# Nanobody variants against a phage tail assembly chaperone

The target was the phage tail assembly chaperone protein (E, or 41 or 14) from Pseudobacteriovorax antillogorgiicola, possibly a single domain of it.

Target sequence: MKYELIYPMEFEGEEITAIKLTEFLTVGQSRAISRAQSIEDEEERGLEIMAIILQKPRAFIDQLSTDDLEEISDDVERLLSKPKKNRRRRGGDQIQKTAANSI

Starting nanobody, numbered sequentially like the target: QVQLVESGGGLVQAGGSLRLSCAASGYTDSLLRMGWYRQAPGKERELVAGIKLRLGFTYYADSVKGRFTISRDNAKNTVYLQMNSLKPEDTAVYYCAARPWDSRTFDYWGQGTQVTVSS

The predicted pose of the binder on its target:
Amino acid sequence: MKYELIYPMEFEGEEITAIKLTEFLTVGQSRAISRAQSIEDEEERGLEIMAIILQKPRAFIDQLSTDDLEEISDDVERLLSKPKKNRRRRGGDQIQKTAANSI
Amino acid sequence: QVQLVESGGGLVQAGGSLRLSCAASGYTDSLLRMGWYRQAPGKERELVAGIKLRLGFTYYADSVKGRFTISRDNAKNTVYLQMNSLKPEDTAVYYCAARPWDSRTFDYWGQGTQVTVSS
């Protein structure tokens, strides 16, 4: 699955226009997310989990526009909440990436 | 489906505090976000605060930053709005809202709870 940035950015000298999202979590990611639960600050914990799932350094996450963070975090939330065994492939027309507001 | 029930509204003097609660029931595993909107008489409904239920990211309207805090109870699918340093301008009906994973809109709304801040 691929998320197209609303506001493309440069990171470490490369132009970033999209972020690749996996359809499942690895054992390594699941363990890292469990360790991240010990972070007391809820916002910091969420940003660390984002970095783990997106397989990006924290500096990458910190550079995202707030609109992009808002949108891609919904995709991450879906990955964390969906039953993996029963998830069906959706073509490309059932998931809307654009939000009308900040929530 | 999902039902949302607010509680905790009331009358309070300026500078005081209130804590609103919103309990979600039904098919709550489908929800991505919960939040609070408010509507004062003659005004459009506006976002106050929201939270992403898994990641815990919070967001606030500028008018309430530093005074209001949204939080959640992981065990019970309840969100709270702690409202401190209340002003008469905060007087409104406060609505709990929830956004399912497959929607771009908040599809579920509570009945609303009145908050009245007297000067």

All structures and effects described here were computed, and none was measured.

## The CDR2 loop

The variant p.Leu55Trp greatly reduced predicted binding. In CDR2 of the starting design, Leu55 lay against target Gly46, Ile49, Met50, Ser73, Val76, Glu77 and Leu80, and its backbone hydrogen-bonded to Glu77. The tryptophan variant could not be placed reliably, perhaps because an indole was too large for this mostly nonpolar site between helices.

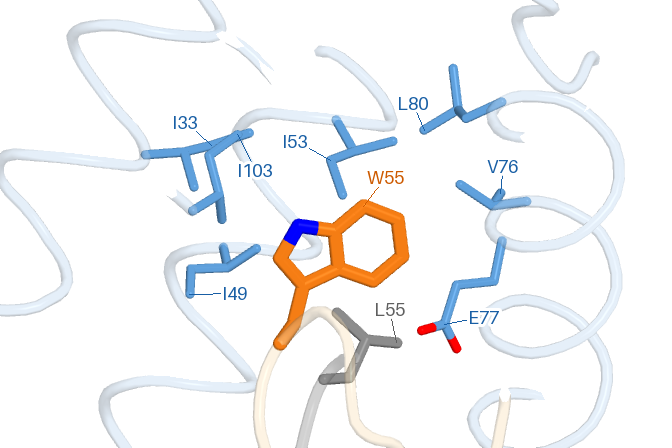
Close-up of p.Leu55Trp near target Ile49, Val76, Glu77 and Leu80, with the old side chain gray, the new one orange and target residues blue. Here and below, any dashes link polar atoms that lie close in one sampled model; the discussion ignores those that don't recur across predictions.

With p.Phe57Gln + p.Tyr59Thr, the modelled interaction became much weaker. Phe57 had covered target Gly46, Leu47, Met50, Leu69 and Ser73, whereas Tyr59 had no consistent partner. No dependable complex emerged. Loss of the aromatic cover was the likelier cause, although the edits were not separated.

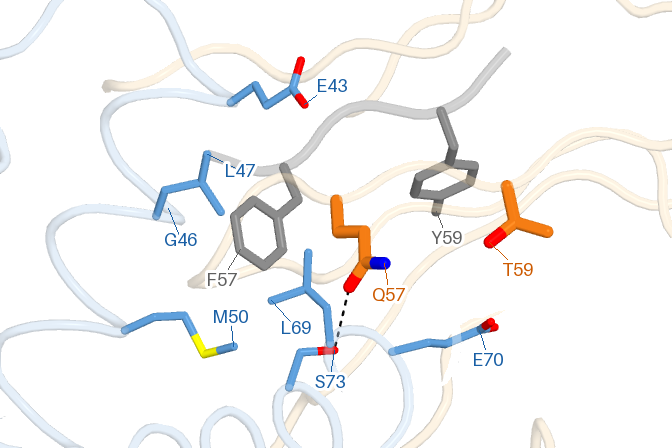
The edits p.Phe57Gln + p.Tyr59Thr with target Gly46, Leu47, Met50 and Leu69.

The pair p.Gly56Leu + p.Phe57Arg was far inferior by the score. Gly56 had only grazed target Glu42 and Glu77, and the variant's placement was uncertain. Leucine may have crowded the loop, or arginine may have been a poor match for the nonpolar patch under Phe57. The starting sequence remained the working design.

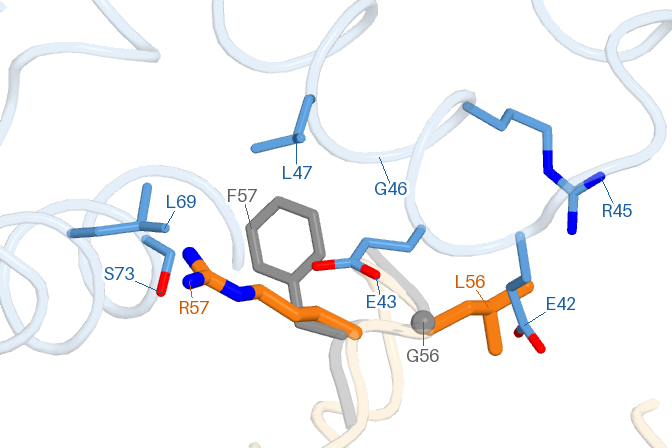
The p.Gly56Leu + p.Phe57Arg variant laid onto the earlier pose, near target Glu42, Gly46 and Leu47.

## The target helix from Glu70 to Ser81

Predicted binding was essentially unchanged by p.Arg33Lys + p.Arg54Glu. In CDR1, lysine preserved the salt bridges of Arg33 to target Glu70 and Asp74. In CDR2, Glu54 kept the backbone hydrogen bond to Glu77 and rested against Glu77 and Leu80 instead of Leu80 and Ser81. The pose shifted, and the backbone of binder Leu53 also bonded to Glu77. The tolerated charge reversal suggested that position 54 acted largely through its backbone. Neither edit was kept.

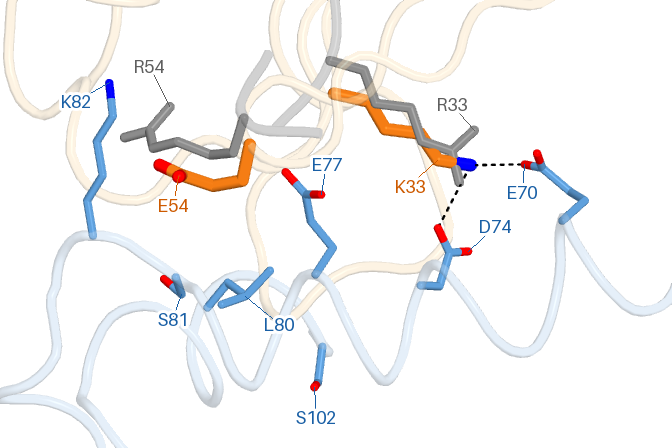
The edits p.Arg33Lys + p.Arg54Glu beside target Glu70, Asp74, Glu77 and Leu80.

For p.Asp29Gly + p.Arg99Gly, predicted affinity decreased. Asp29 in CDR1 had only brushed target Ser81, but Arg99 in CDR3 had formed a salt bridge with Asp74, despite lying near the like charge of target Arg78. The variant had no trustworthy pose. Removing that bridge, or loosening the loops with glycines, could have been responsible.

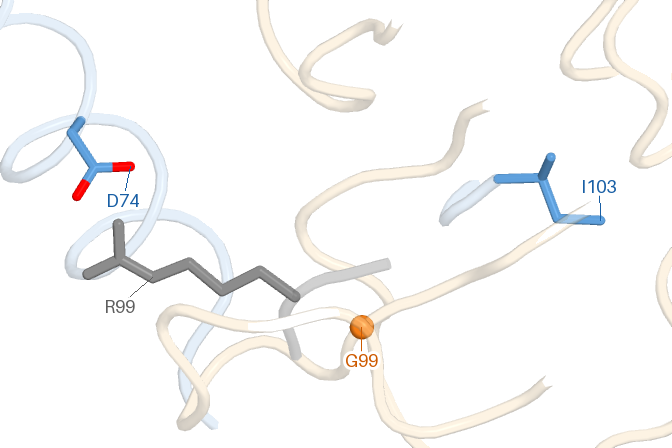
The edit p.Arg99Gly with target Asp74 and Ile103.

The variant p.Leu32Ile + p.Lys52Arg improved predicted binding and became the working design. Leu32 in CDR1 had contacted target Asp74, Glu77 and Arg78, while isoleucine contacted only Glu77. In CDR2, Arg52 retained the lysine's salt bridges to Glu70 and Asp74 and its hydrogen bond to the Glu70 backbone. It gave up a hydrogen bond to Ser73 but now lay against Asp74 as well as Ser73 and Glu77. The pose moved, and binder Arg33 lost its bridge to Asp74. The broad guanidinium group may have fitted this acidic surface better, though neither edit was tested alone.

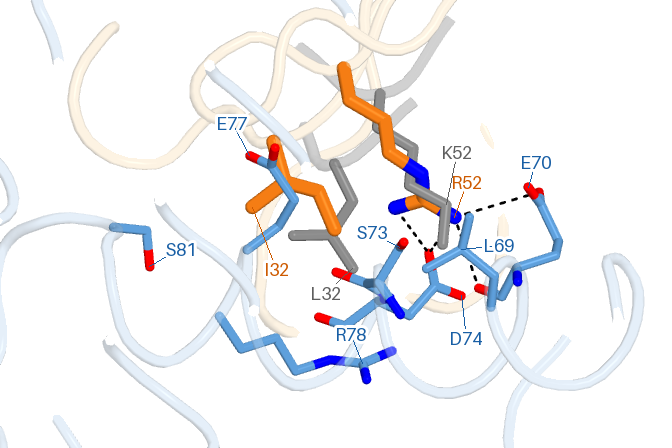
The edits p.Leu32Ile + p.Lys52Arg with target Glu70, Ser73, Asp74 and Glu77.

The modelled interaction weakened with p.Ile32Leu + p.Arg99Glu. The restored leucine regained contact with target Arg78, and Glu99 formed a salt bridge with Arg78 in place of the one Arg99 had made with Asp74. In the altered pose, the backbone of binder Ser103 bonded to Arg78, but Arg54 left target Ser81 and Leu55 left Gly46. The new charge pairing apparently did not make up for the losses, and both edits were dropped.

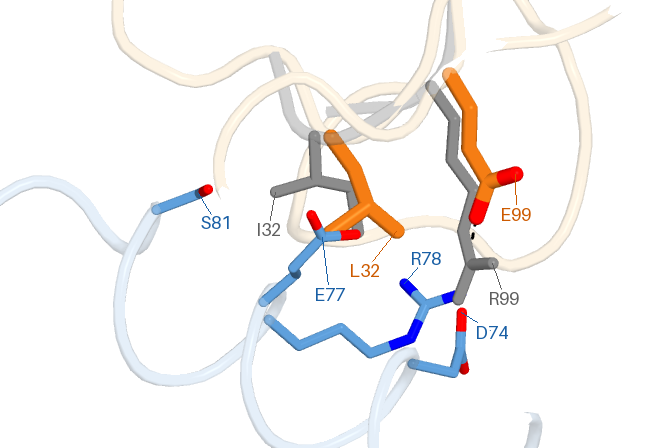
The edits p.Ile32Leu + p.Arg99Glu near target Asp74, Glu77 and Arg78.

## CDR2 and the neighbouring CDR1

Predicted affinity fell sharply with p.Leu53Ala + p.Gly56Asp. Both original CDR2 residues had made only marginal contact, Leu53 with target Glu77 and Gly56 with Glu42 and Glu77. The variant could not be positioned with confidence. Aspartate may have been repelled by those glutamates, or either edit may have disturbed the shape of the loop.

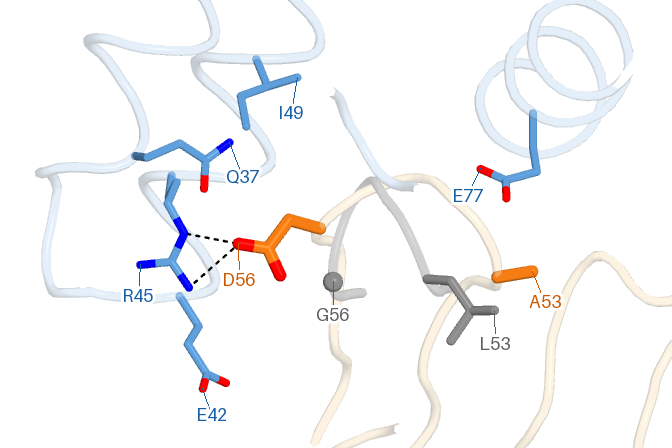
The edits p.Leu53Ala + p.Gly56Asp near target Glu42, Arg45 and Glu77.

The combination p.Asp29His + p.Leu53Tyr was inferior by the score. His29 settled more closely against target Ser81 than aspartate had, and Tyr53, like leucine, only skimmed Glu77. As the pose shifted, binder Leu31 gained a backbone hydrogen bond to Ser81 and Arg33 recovered its bridge to Asp74. These added contacts did not explain the decline.

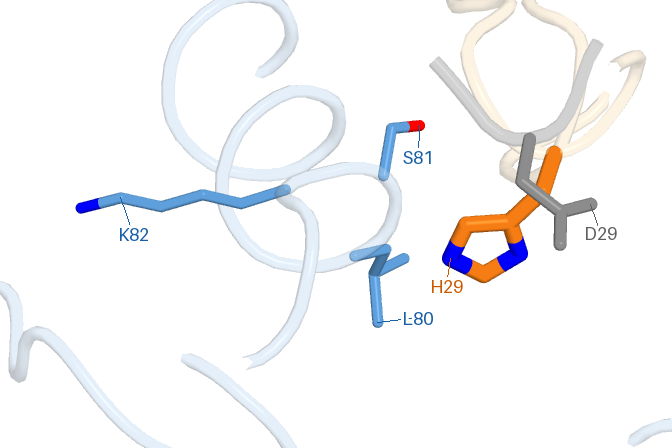
The edit p.Asp29His beside target Leu80, Ser81 and Lys82.

Introducing p.Leu55Tyr made the modelled interaction far weaker. Leu55 had been seated among target Gly46, Ile49, Ser73, Val76 and Glu77, and with tyrosine no reliable arrangement was found. Together with the tryptophan result, this suggested a site that accommodated leucine but not a large aromatic side chain.

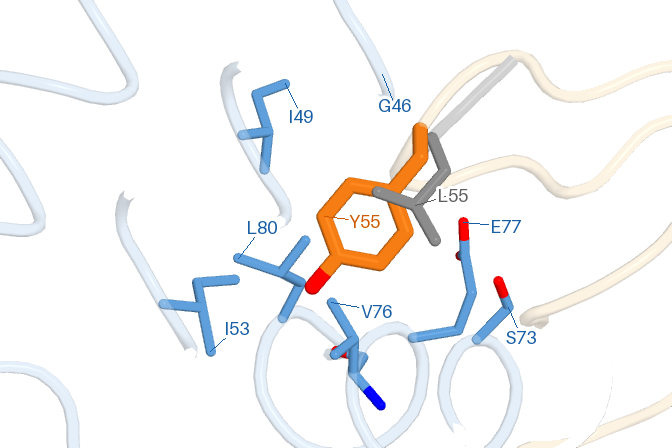
The p.Leu55Tyr variant laid onto the earlier pose, among target Gly46, Ile49, Val76 and Glu77.

With p.Thr28Ile + p.Arg33Val, predicted affinity increased, and both CDR1 edits entered the working design. Position 28 had no steady contact before or after, and Val33 gave up the arginine's salt bridge to target Glu70 without finding another partner. The pose changed, however: Arg104 in CDR3 formed bridges with Glu71 and Asp74, and Arg99 was no longer close to target Arg78. The benefit was probably indirect, perhaps because fewer positive side chains crowded the same acidic patch.

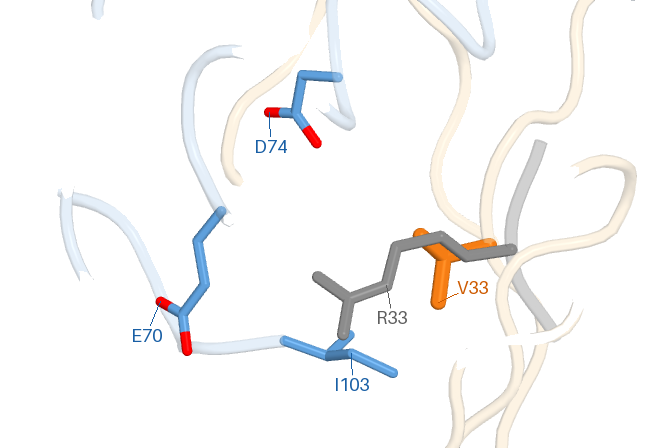
The edit p.Arg33Val with target Glu70, Asp74 and Ile103.

## CDR3 and CDR2 around the acidic patch

The edit p.Arg99Tyr was far inferior by the score. Tyrosine replaced the salt bridge to target Asp74 with glancing contact at Asp74 and Arg78. The binder moved, and Arg52 lost its hydrogen bond to the Glu70 backbone, Trp101 its contact with Arg78, and Arg104 its bridge to Glu71. This isolated edit suggested that Arg99 helped hold the wider interface in place.

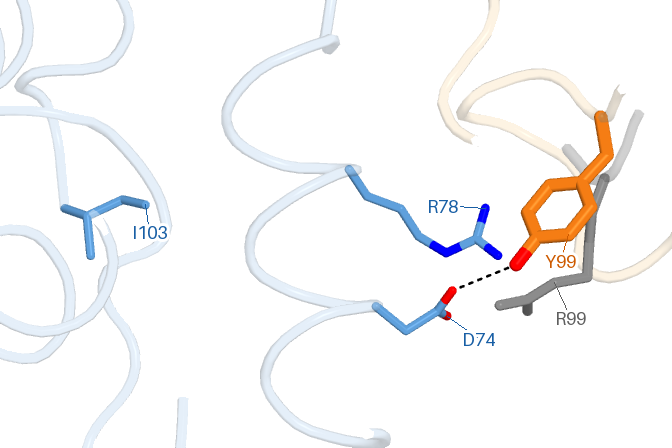
The edit p.Arg99Tyr near target Asp74 and Arg78.

Predicted binding improved with p.Asp102Gly, which was carried into the working design. Neither residue at this CDR3 position made steady contact with the target, so contacts did not account for the gain. Glycine may have eased the loop's conformation, or removing a negative charge may have helped against a largely acidic site.

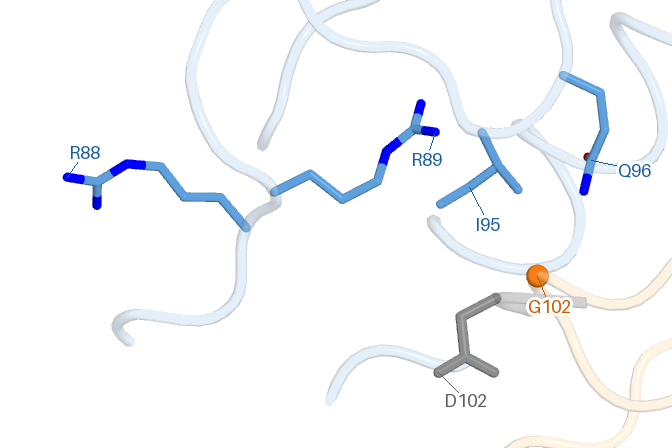
The edit p.Asp102Gly with target Arg88, Arg89, Ile95 and Gln96.

For p.Arg52Tyr + p.Arg99Met, predicted affinity decreased greatly. Tyr52 still lay against target Ser73, Asp74 and Glu77 but lacked the arginine's salt bridges and its hydrogen bond to the Glu70 backbone. Met99 only brushed Asp74 and Arg78. In the shifted pose, binder Ile32 traded Asp74 for Arg78, the Leu53 backbone bonded to Glu77, Arg54 bonded to Ser81, and Arg104 lost Glu71. Neutral contacts seemed unable to replace the charge pairs.

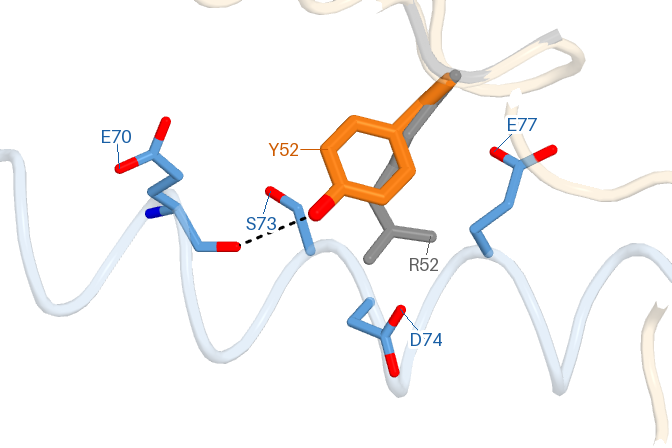
The edit p.Arg52Tyr, with the old binder laid onto the new pose, beside target Glu70, Ser73, Asp74 and Glu77.

The variant p.Gly50Asp + p.Arg104Phe reduced predicted binding. Gly50 in CDR2 had lightly touched target Ile103, while Arg104 had formed a salt bridge with Glu71 and rested on Gln96. Neither replacement found a steady partner, and binder Arg52 lay less closely against Asp74 as the pose changed. The lost bridge was a plausible cause, but the added negative charge could also have contributed.

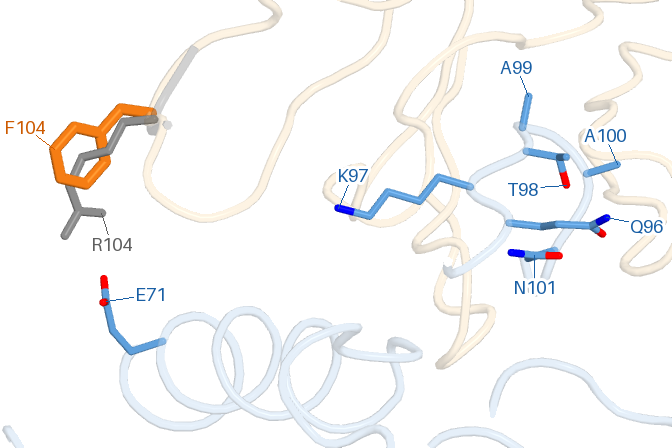
The edit p.Arg104Phe near target Glu71, Gln96 and Lys97.

With p.Gly56Lys alone, the modelled interaction became much weaker. The pose shifted, and faint contacts with target Glu42 and Glu77 gave way to equally faint ones with Gln37 and Glu77, with no salt bridge. Nonpolar, acidic and now basic replacements had all fared badly here, although only lysine was isolated. CDR2 therefore probably needed the small size or backbone freedom of glycine.

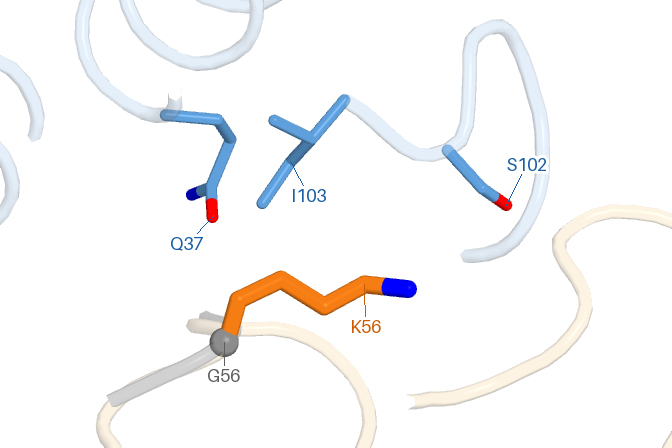
The edit p.Gly56Lys, with the old binder laid onto the new pose, near target Gln37, Ser102 and Ile103.

The pair p.Thr58Asp + p.Arg99Asn greatly reduced predicted binding. Position 58 in CDR2 had no steady contact in either form. Asn99 lost the bridge to target Asp74 and only grazed Arg78 and Asn101. With the accompanying movement, binder Ile32 left Asp74 and Arg104 left Glu71. As with the other replacements of Arg99, loss of its positive charge was the likely cause.

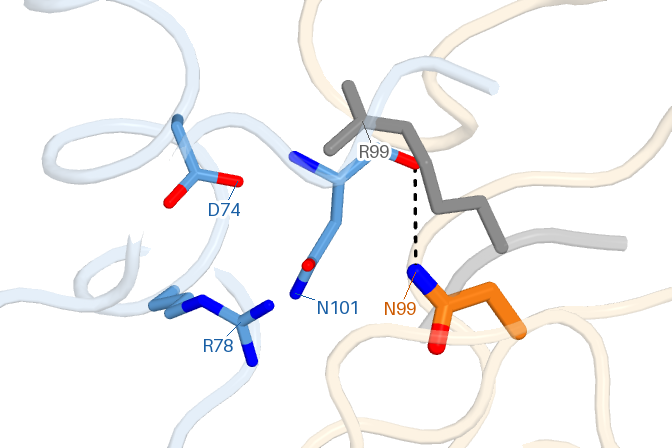
The edit p.Arg99Asn with target Asp74, Arg78 and Asn101.

## The complete interface

The best design carried p.Thr28Ile + p.Leu32Ile + p.Arg33Val + p.Lys52Arg + p.Asp102Gly. It was far superior to the start by the score, and its interface was predicted with confidence.

Final sequence: QVQLVESGGGLVQAGGSLRLSCAASGYIDSLIVMGWYRQAPGKERELVAGIRLRLGFTYYADSVKGRFTISRDNAKNTVYLQMNSLKPEDTAVYYCAARPWGSRTFDYWGQGTQVTVSS

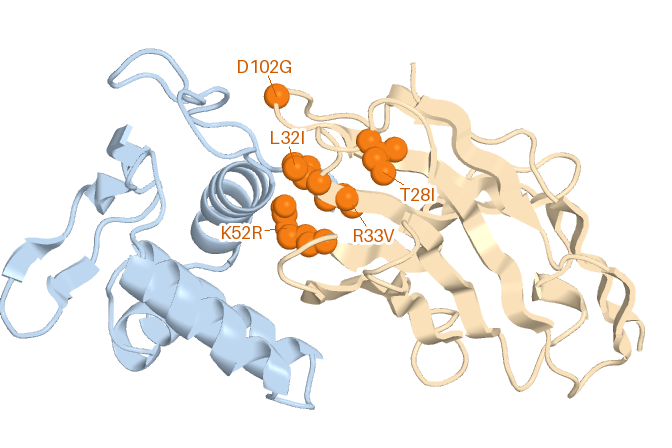
The whole final complex, with the target pale blue, the binder pale orange and side chains that differ from the start as orange spheres.

The predictions favored well-placed positive charge against the target's acidic helix: binder Arg52 at Glu70 and Asp74, Arg99 at Asp74, and Arg104 at Glu71. Every variant that replaced Arg99 was inferior. Not every salt bridge was needed, however, since the one from Arg33 was lost in a variant with improved predicted binding.

Beside these charges, the models favored nonpolar cover, with binder Leu55 among target Gly46, Ile49, Met50 and Val76, and Phe57 over Gly46, Leu47 and Met50. The backbones of binder residues 54 and 55 hydrogen-bonded to Glu77. Ile32 lay against target Asp74 and Glu77, and Trp101 against Arg78 and Arg89. Glycine was preferred at binder position 56, and over aspartate at 102.

The predictions argued against large aromatics at binder position 55, added side chains at 56, and neutral or acidic residues at 99. Less directly, because those edits came in pairs, they also disfavored polar or charged residues at 57 and loss of the positive charge at 52 or 104.